Scientist: How does a binder grip a surface where exposed methionines lie among arginines, lysines and glutamates? It has to cover greasy side chains while accommodating both kinds of charge. Our target is a YlxR domain-containing protein from Chloroflexota.

Target sequence: MAKTAPKQQPKPKHLPMRTCIACRQMKSKRELLRVVRTPDGHVQIDATGKKSGRGAYLCAKLSCWQKALKEKRLENELETTISDDDRAELEAYMATLPADEPIPARPPKGKTQPSSSTNSIASK

The starting minibinder, with three helices: QSLIAEFNQALDADDEVTEEFYREFMEPHREYERRFDRLEEAGASEEELYEYNQEFIRKYIRAYFEFRARKAQQ

Predicted complex (target, then binder):
Amino acid sequence: MAKTAPKQQPKPKHLPMRTCIACRQMKSKRELLRVVRTPDGHVQIDATGKKSGRGAYLCAKLSCWQKALKEKRLENELETTISDDDRAELEAYMATLPADEPIPARPPKGKTQPSSSTNSIASK
Amino acid sequence: QSLIAEFNQALDADDEVTEEFYREFMEPHREYERRFDRLEEAGASEEELYEYNQEFIRKYIRAYFEFRARKAQQ
């Protein structure tokens, strides 16, 4: 009954969507790195997705990791403090991430300085 | 999919509204994740998990734009 005809098309093999705790964007689980609080209370990267515990997800890019650690978003999401040893490990991992896709190479509005672009209307 | 992209772009435009929304919907978001994990552990099919995920995504994004409309009214 269910084992023949319905598998004709490739199923959408998209992993479930998760939210990055830094940028809050919704992305596939494959695009995100999982950080887990294990039952022992350790906070560590879960590269395989197999570790037991409460998880939090982050984009694999430096700016998201910097924000999450600086603003304590991992601690908030995992509801724990992060030991000095675990933090050192997370920061070592963060150092391997690419600097963001080169979005911040220029202001968000183009080539001119955002506040000193002389808008003839506004600044006279 | 384009719905997700539009949502992500809207989140990027206003950090304060985004954080307020997330704080208000943190519990439903965690409940979704727990339910998803329970379904997966119970052996739910990939199609069931996909449909559950899609339903949550639509609800979550709708809730965001409704939240944003309420904030704009204030």

Colleague: All the structures and outcomes we discuss come from computation, not from measurement.

Scientist: The first trial makes the binder mutations H29R/E51R. His29, on helix 2, hydrogen-bonds to target Thr19, while Glu51, on helix 3, has no stable target contact. What happens?

Colleague: The design ranks higher and becomes the current lead. Arg29 forms a salt bridge with target Glu77, and binder Tyr22 gains contact with target Thr19. Arg51 stays unengaged, so the bridge is the likelier cause, though it isn't tested alone.

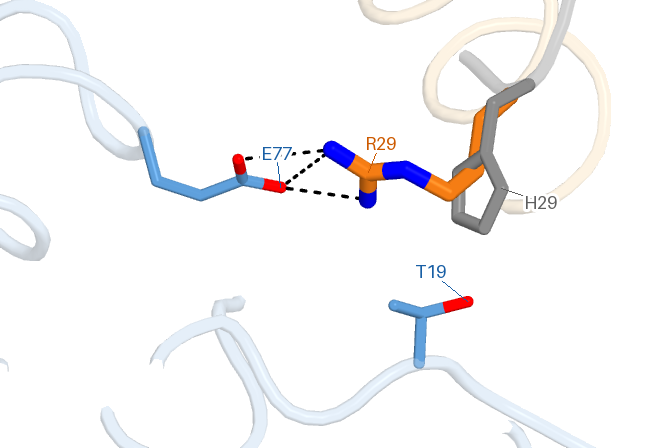
H29R near target Thr19 and Glu77, with the old side chain gray, the new one orange and target residues blue. Dashes in these pictures mark polar contacts in a single prediction; the discussion ignores those that don't recur across predictions.

Scientist: What about N53Y/I57W, on helix 3? Asn53 touches target Pro16 and hydrogen-bonds to the target's Met17 backbone; Ile57 rests against target Met17 and Met26.

Colleague: Predicted binding is far weaker. Tyr53 contacts target Leu15 and Met17 without the hydrogen bond, and Trp57 keeps only target Met26. The rings may be too bulky here.

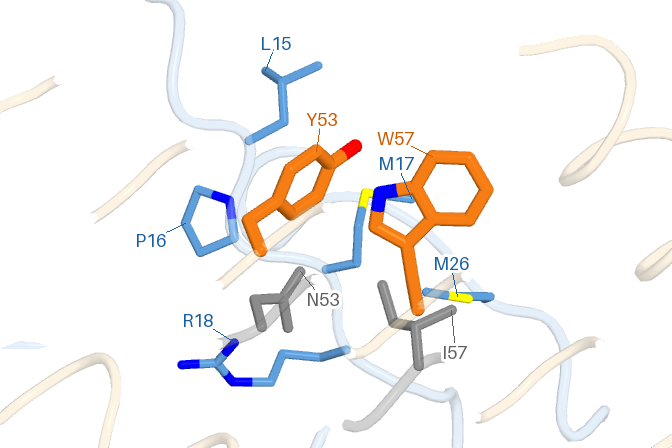
N53Y/I57W with target Leu15, Pro16, Met17 and Met26.

Scientist: And E33K? Glu33, on helix 2, lies against target Arg18, close to the like-charged target Glu77.

Colleague: It ranks far lower, and the binder can't be placed reliably. A positive charge beside that arginine is probably repelled.

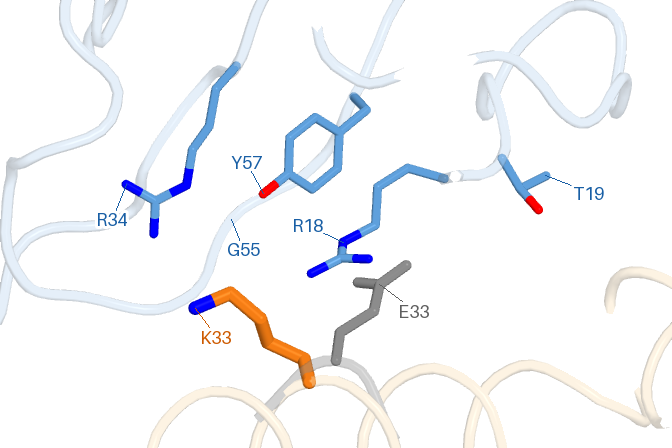
E33K overlaid on the earlier pose, near target Arg18 and Tyr57.

Scientist: Take E33F/E46T/N53L. Glu33 meets target Arg18, Glu46 on helix 3 grazes target His14, and Asn53 bonds to the target backbone.

Colleague: Predicted affinity decreases. Phe33, Thr46 and Leu53 all contact the target, but the backbone bond goes, as does a salt bridge from binder Asp37 to target Arg18. Packing seems a poor substitute for these polar links.

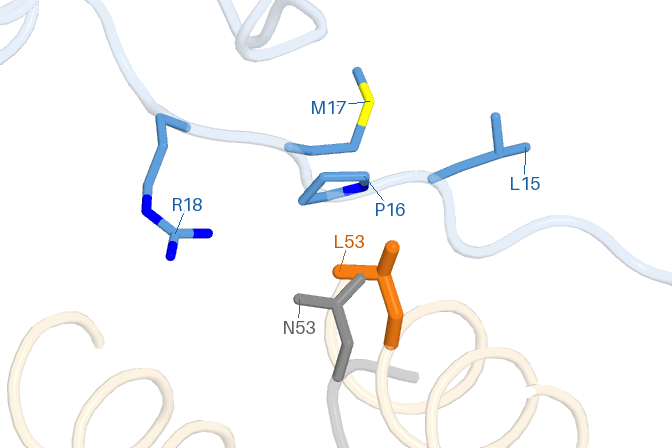
N53L beside target Leu15 through Arg18.

Scientist: F36Y adds a hydroxyl to a helix 2 ring lying on target Pro16 and Arg18. Does it matter?

Colleague: The ranking is about the same, so Phe36 stays. Tyr36 keeps only the proline contact, and its hydroxyl apparently adds nothing.

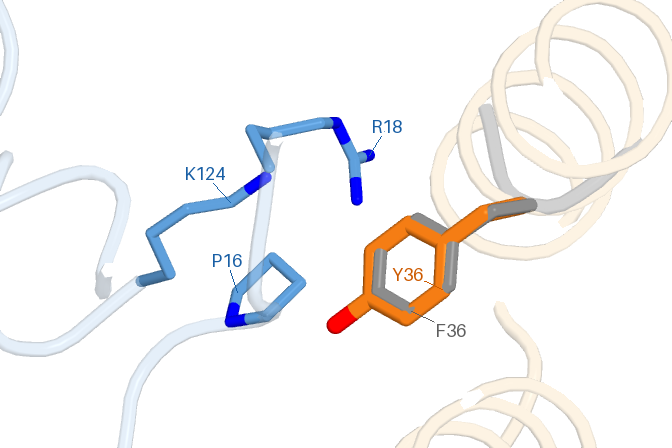
F36Y near target Pro16 and Arg18, with the old binder overlaid on the new pose.

Scientist: How does R29Y/N53L fare? Arg29 pairs with target Glu77, and Asn53 with the backbone of target Met17.

Colleague: It ranks lower. Tyr29 touches target Arg18 and bonds to the backbone of target Thr19, while Leu53 meets target Leu15 and Met17. Even with new salt bridges elsewhere, that seems not to repay losing both original links.

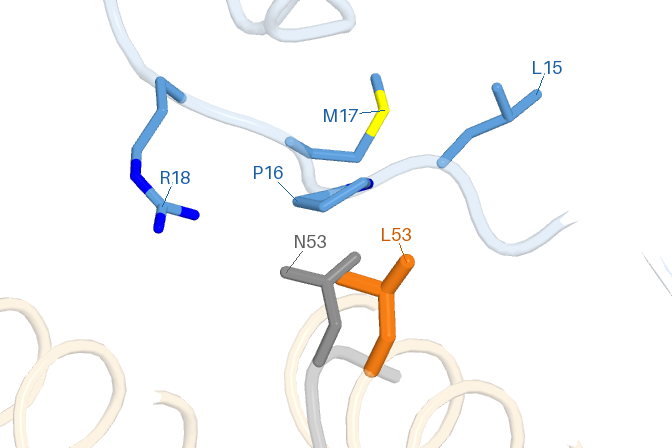
N53L with target Leu15, Pro16 and Met17.

Scientist: Consider E19D/R30N, on helix 2. Glu19 bridges target Arg24 and Arg73; Arg30 bridges target Glu79, near target Arg54 and Glu77.

Colleague: Predicted binding is weaker. Asp19 keeps both bridges, whereas Asn30 only brushes target Arg54 and Glu77, which suggests the cost lies at position 30.

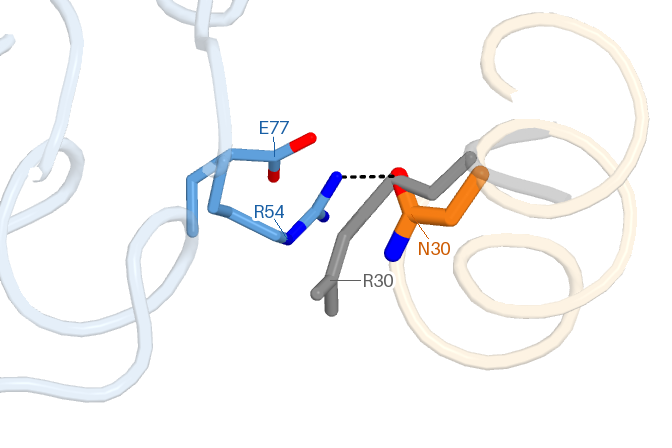
R30N near target Arg54 and Glu77, with the old binder overlaid on the new pose.

Scientist: On helix 1, Asn8 touches target Gln25 and hydrogen-bonds to the backbone of target Met26. What does N8W do?

Colleague: Predicted affinity decreases sharply, leaving no trustworthy pose. Tryptophan probably can't reproduce the small amide's fit against that strand.

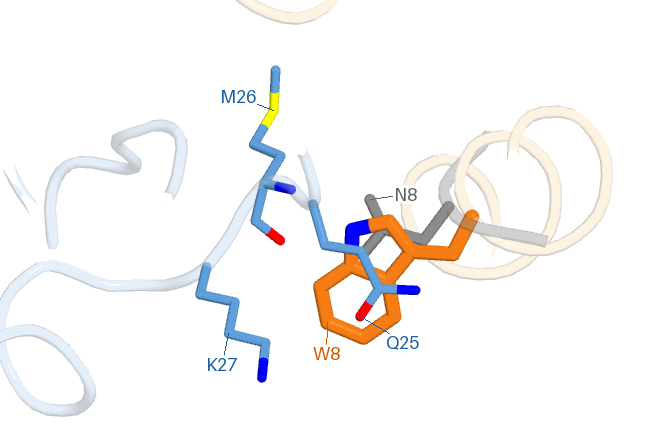
N8W overlaid on the earlier pose, beside target Gln25 and Met26.

Scientist: And R23D/R29H? On helix 2, Arg23 has no lasting target partner, while Arg29 has target Glu77.

Colleague: This pair ranks far lower. His29 only skims target Thr19 and Glu77. Losing the bridge plausibly hurts, but Asp23 may contribute too.

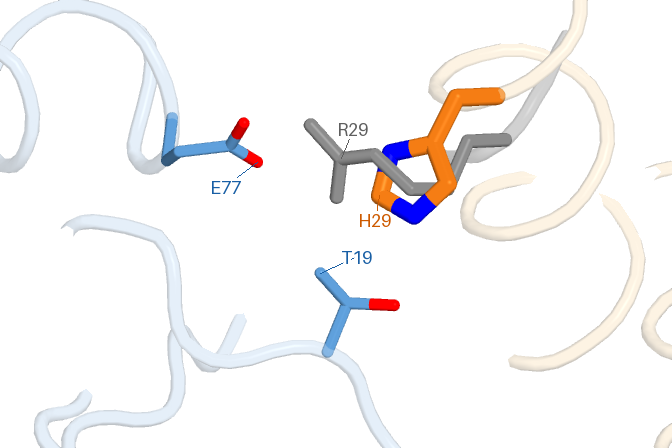
R29H with target Thr19 and Glu77.

Scientist: The binder's own Met26, on helix 2, leans on target Asn76. What about M26N?

Colleague: Predicted binding is essentially unchanged, and the mutation isn't kept. Asn26 grazes target Glu77, so the methionine's contact appears dispensable.

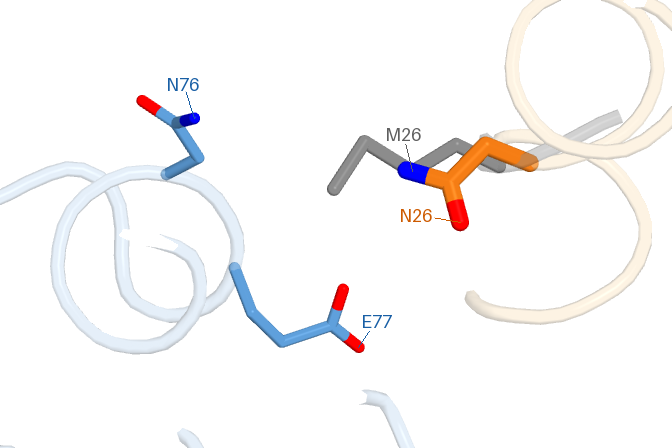
M26N near target Asn76 and Glu77.

Scientist: E33K/E46Q changes the glutamate against target Arg18 and the one skimming target His14. What follows?

Colleague: Predicted binding is much weaker, with no dependable placement. E33K does this alone, so Gln46 evidently fails to rescue it.

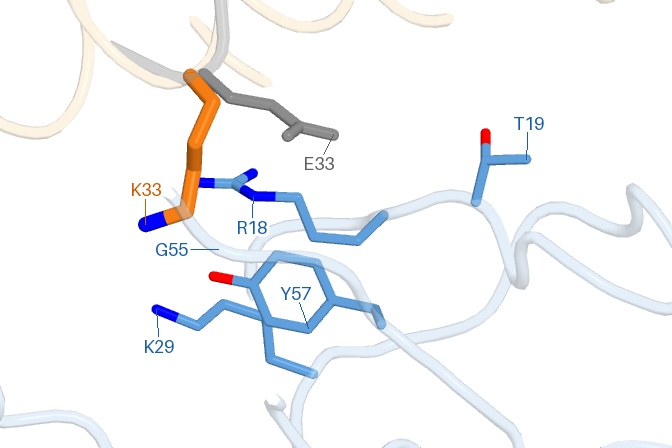
E33K overlaid on the earlier pose, near target Arg18 and Thr19.

Scientist: L11V shortens a helix 1 side chain that touches target Gln25. How does it compare?

Colleague: Predicted affinity increases, and Val11 joins the current lead. It contacts target Arg24 as well as Gln25, and binder Asp14 gains a bridge to target Lys67. The smaller residue may let this region settle closer.

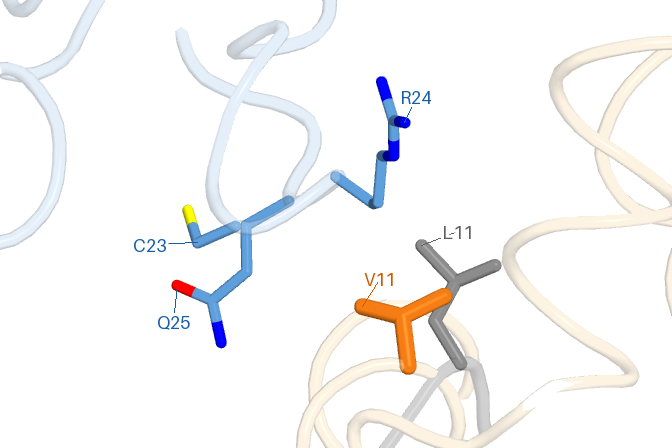
L11V beside target Cys23, Arg24 and Gln25.

Scientist: Now M26K/R30H. Binder Met26 lightly touches target Asn76 and Glu77. Arg30 bonds to the backbone of target Glu77 and bridges target Glu79, but sits near target Arg54.

Colleague: The design ranks higher, and both mutations carry forward. Lys26 takes over the bridge and bonds to the backbone of target Asn76, though it too neighbors target Arg54. His30 lies against that arginine and hydrogen-bonds to target Glu77, while binder Glu27 now bridges the arginine. Together they seem to match this mixed-charge patch better.

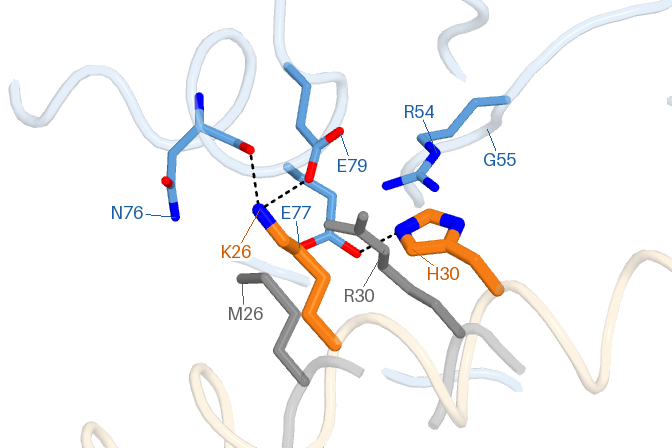
M26K/R30H with target Arg54, Asn76, Glu77 and Glu79.

Scientist: What of Y22H/I57V? Tyr22, on helix 2, bonds to target Thr19 and covers target Ile21 and Arg24; Ile57 meets target Met17 and Met26.

Colleague: The ranking hardly moves, so neither is adopted. His22 retains the arginine and Val57 both methionines, which may be enough.

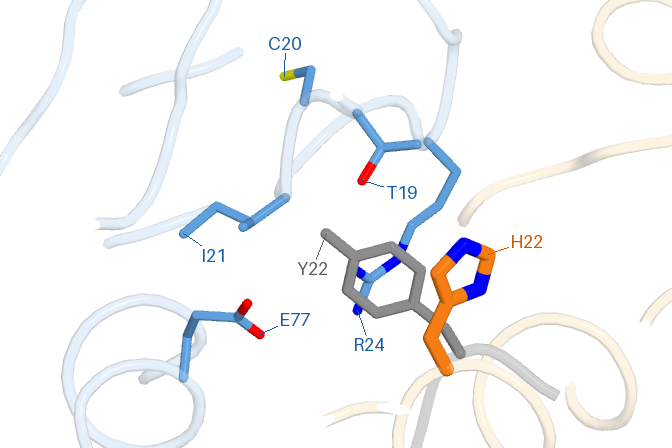
Y22H near target Thr19, Ile21 and Arg24.

Scientist: And V11I/T18I/R29F? Val11 and helix 2's Thr18 both touch target Arg24, and Arg29 bridges target Glu77.

Colleague: Predicted affinity decreases. The isoleucines preserve their contacts, but Phe29 lies on target Met17 through Thr19 and the binder shifts. Binder Asn8 loses a backbone bond and Asp14 its bridge. Removing Arg29 is a plausible cause, though not isolated.

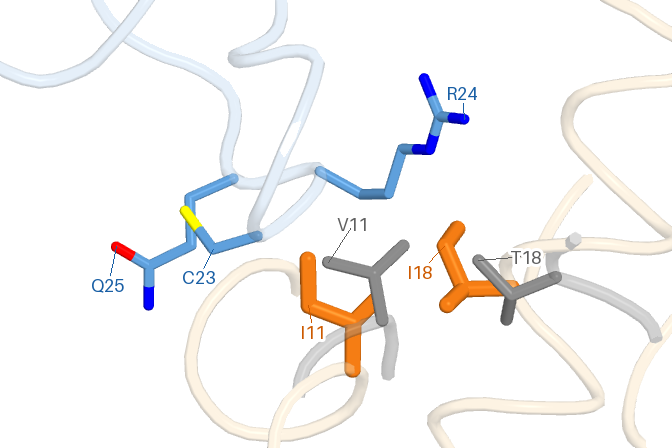
V11I/T18I beside target Cys23, Arg24 and Gln25.

Scientist: How about E19D/Y22H/N53D? Glu19 bridges target Arg24 and Arg73, Tyr22 bonds to target Thr19, and Asn53 to the backbone of target Met17.

Colleague: Predicted binding is stronger, making this the current lead. Asp19 holds both bridges, and His22 touches target Ile21 and Arg24. Asp53 keeps the backbone bond and adds a hydrogen bond to target His14, while binder Glu33 bridges target Arg18. Asp53 may suit this basic stretch, but the three mutations can't be separated.

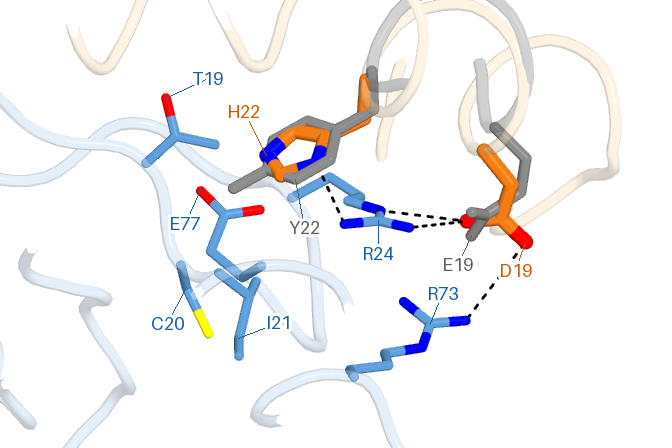
E19D/Y22H with target Ile21, Arg24 and Arg73.

Scientist: Then N8L/E33L? Asn8 hydrogen-bonds with target Gln25 and Met26, and Glu33 pairs with target Arg18.

Colleague: It ranks much lower, and no credible pose emerges. Leucine side chains offer neither hydrogen bonds nor charge, so either loss could be responsible.

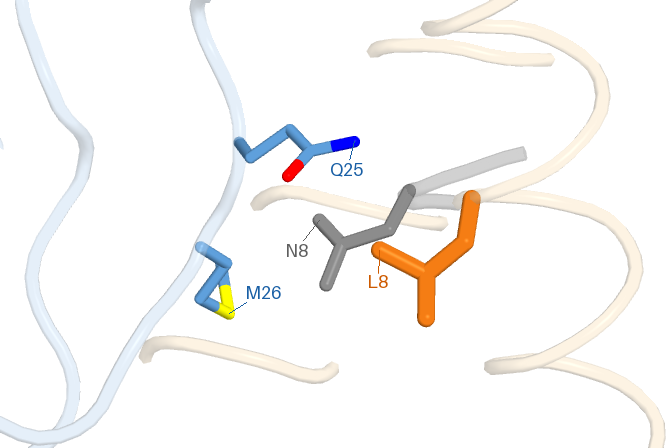
N8L overlaid on the earlier pose, beside target Gln25 and Met26.

Scientist: What does I57V do alone, trimming the side chain on target Met17 and Met26?

Colleague: Predicted affinity holds about level, and Ile57 remains. Valine reaches both methionines, so the extra carbon seems unnecessary.

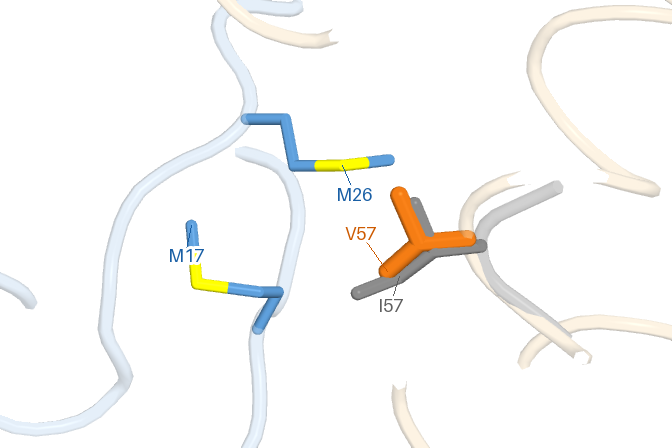
I57V against target Met17 and Met26.

Scientist: And D12A/R62Y/F65L? Asp12, on helix 1, grazes target Gln25; the two helix 3 residues have no consistent target contact.

Colleague: It ranks about equally and isn't kept. Ala12 still grazes the glutamine and the others stay unengaged, as expected of peripheral positions.

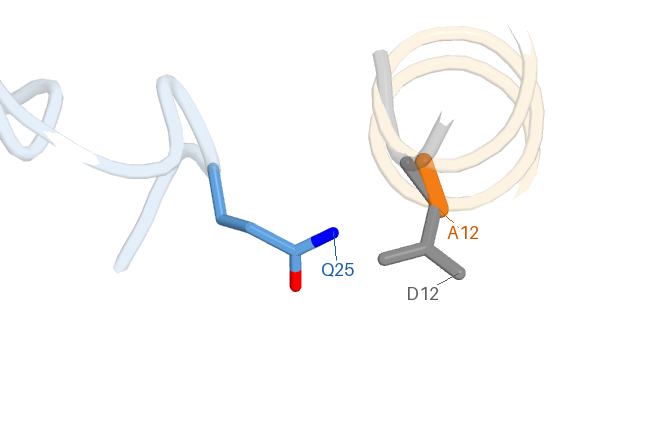
D12A near target Gln25.

Scientist: Which design is best overall?

Colleague: The one carrying L11V/E19D/Y22H/M26K/H29R/R30H/E51R/N53D. It ranks far higher than the start, with a confidently predicted interface.

Its sequence: QSLIAEFNQAVDADDEVTDEFHREFKEPRHEYERRFDRLEEAGASEEELYRYDQEFIRKYIRAYFEFRARKAQQ

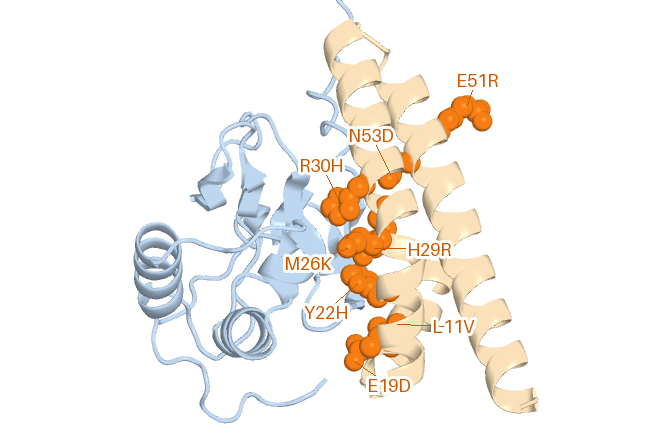
The final complex, with the target pale blue, the binder pale orange and side chains that differ from the start as orange spheres.

Scientist: So what does this target want from a binder?

Colleague: The predictions favor small polar residues that hydrogen-bond to its backbone, namely binder Asn8 and Asp53. Nearby, hydrophobic binder residues Ile4, Phe7, Ile57, Tyr60 and Ile61 cover the patch formed by target Met17 and Met26, and a compact valine suits binder position 11.

They also favor locally matched charges: an acid at binder 19 for target Arg24 and Arg73, binder Glu33 for target Arg18, and binder Lys26, Arg29 and His30 for target Glu77 and Glu79. They disfavor lysine at binder 33 and tryptophan at 8. Combinations that remove binder Arg29 or put hydrophobic residues at 8, 33 or 53 also rank lower, so avoid trading those polar contacts for extra packing.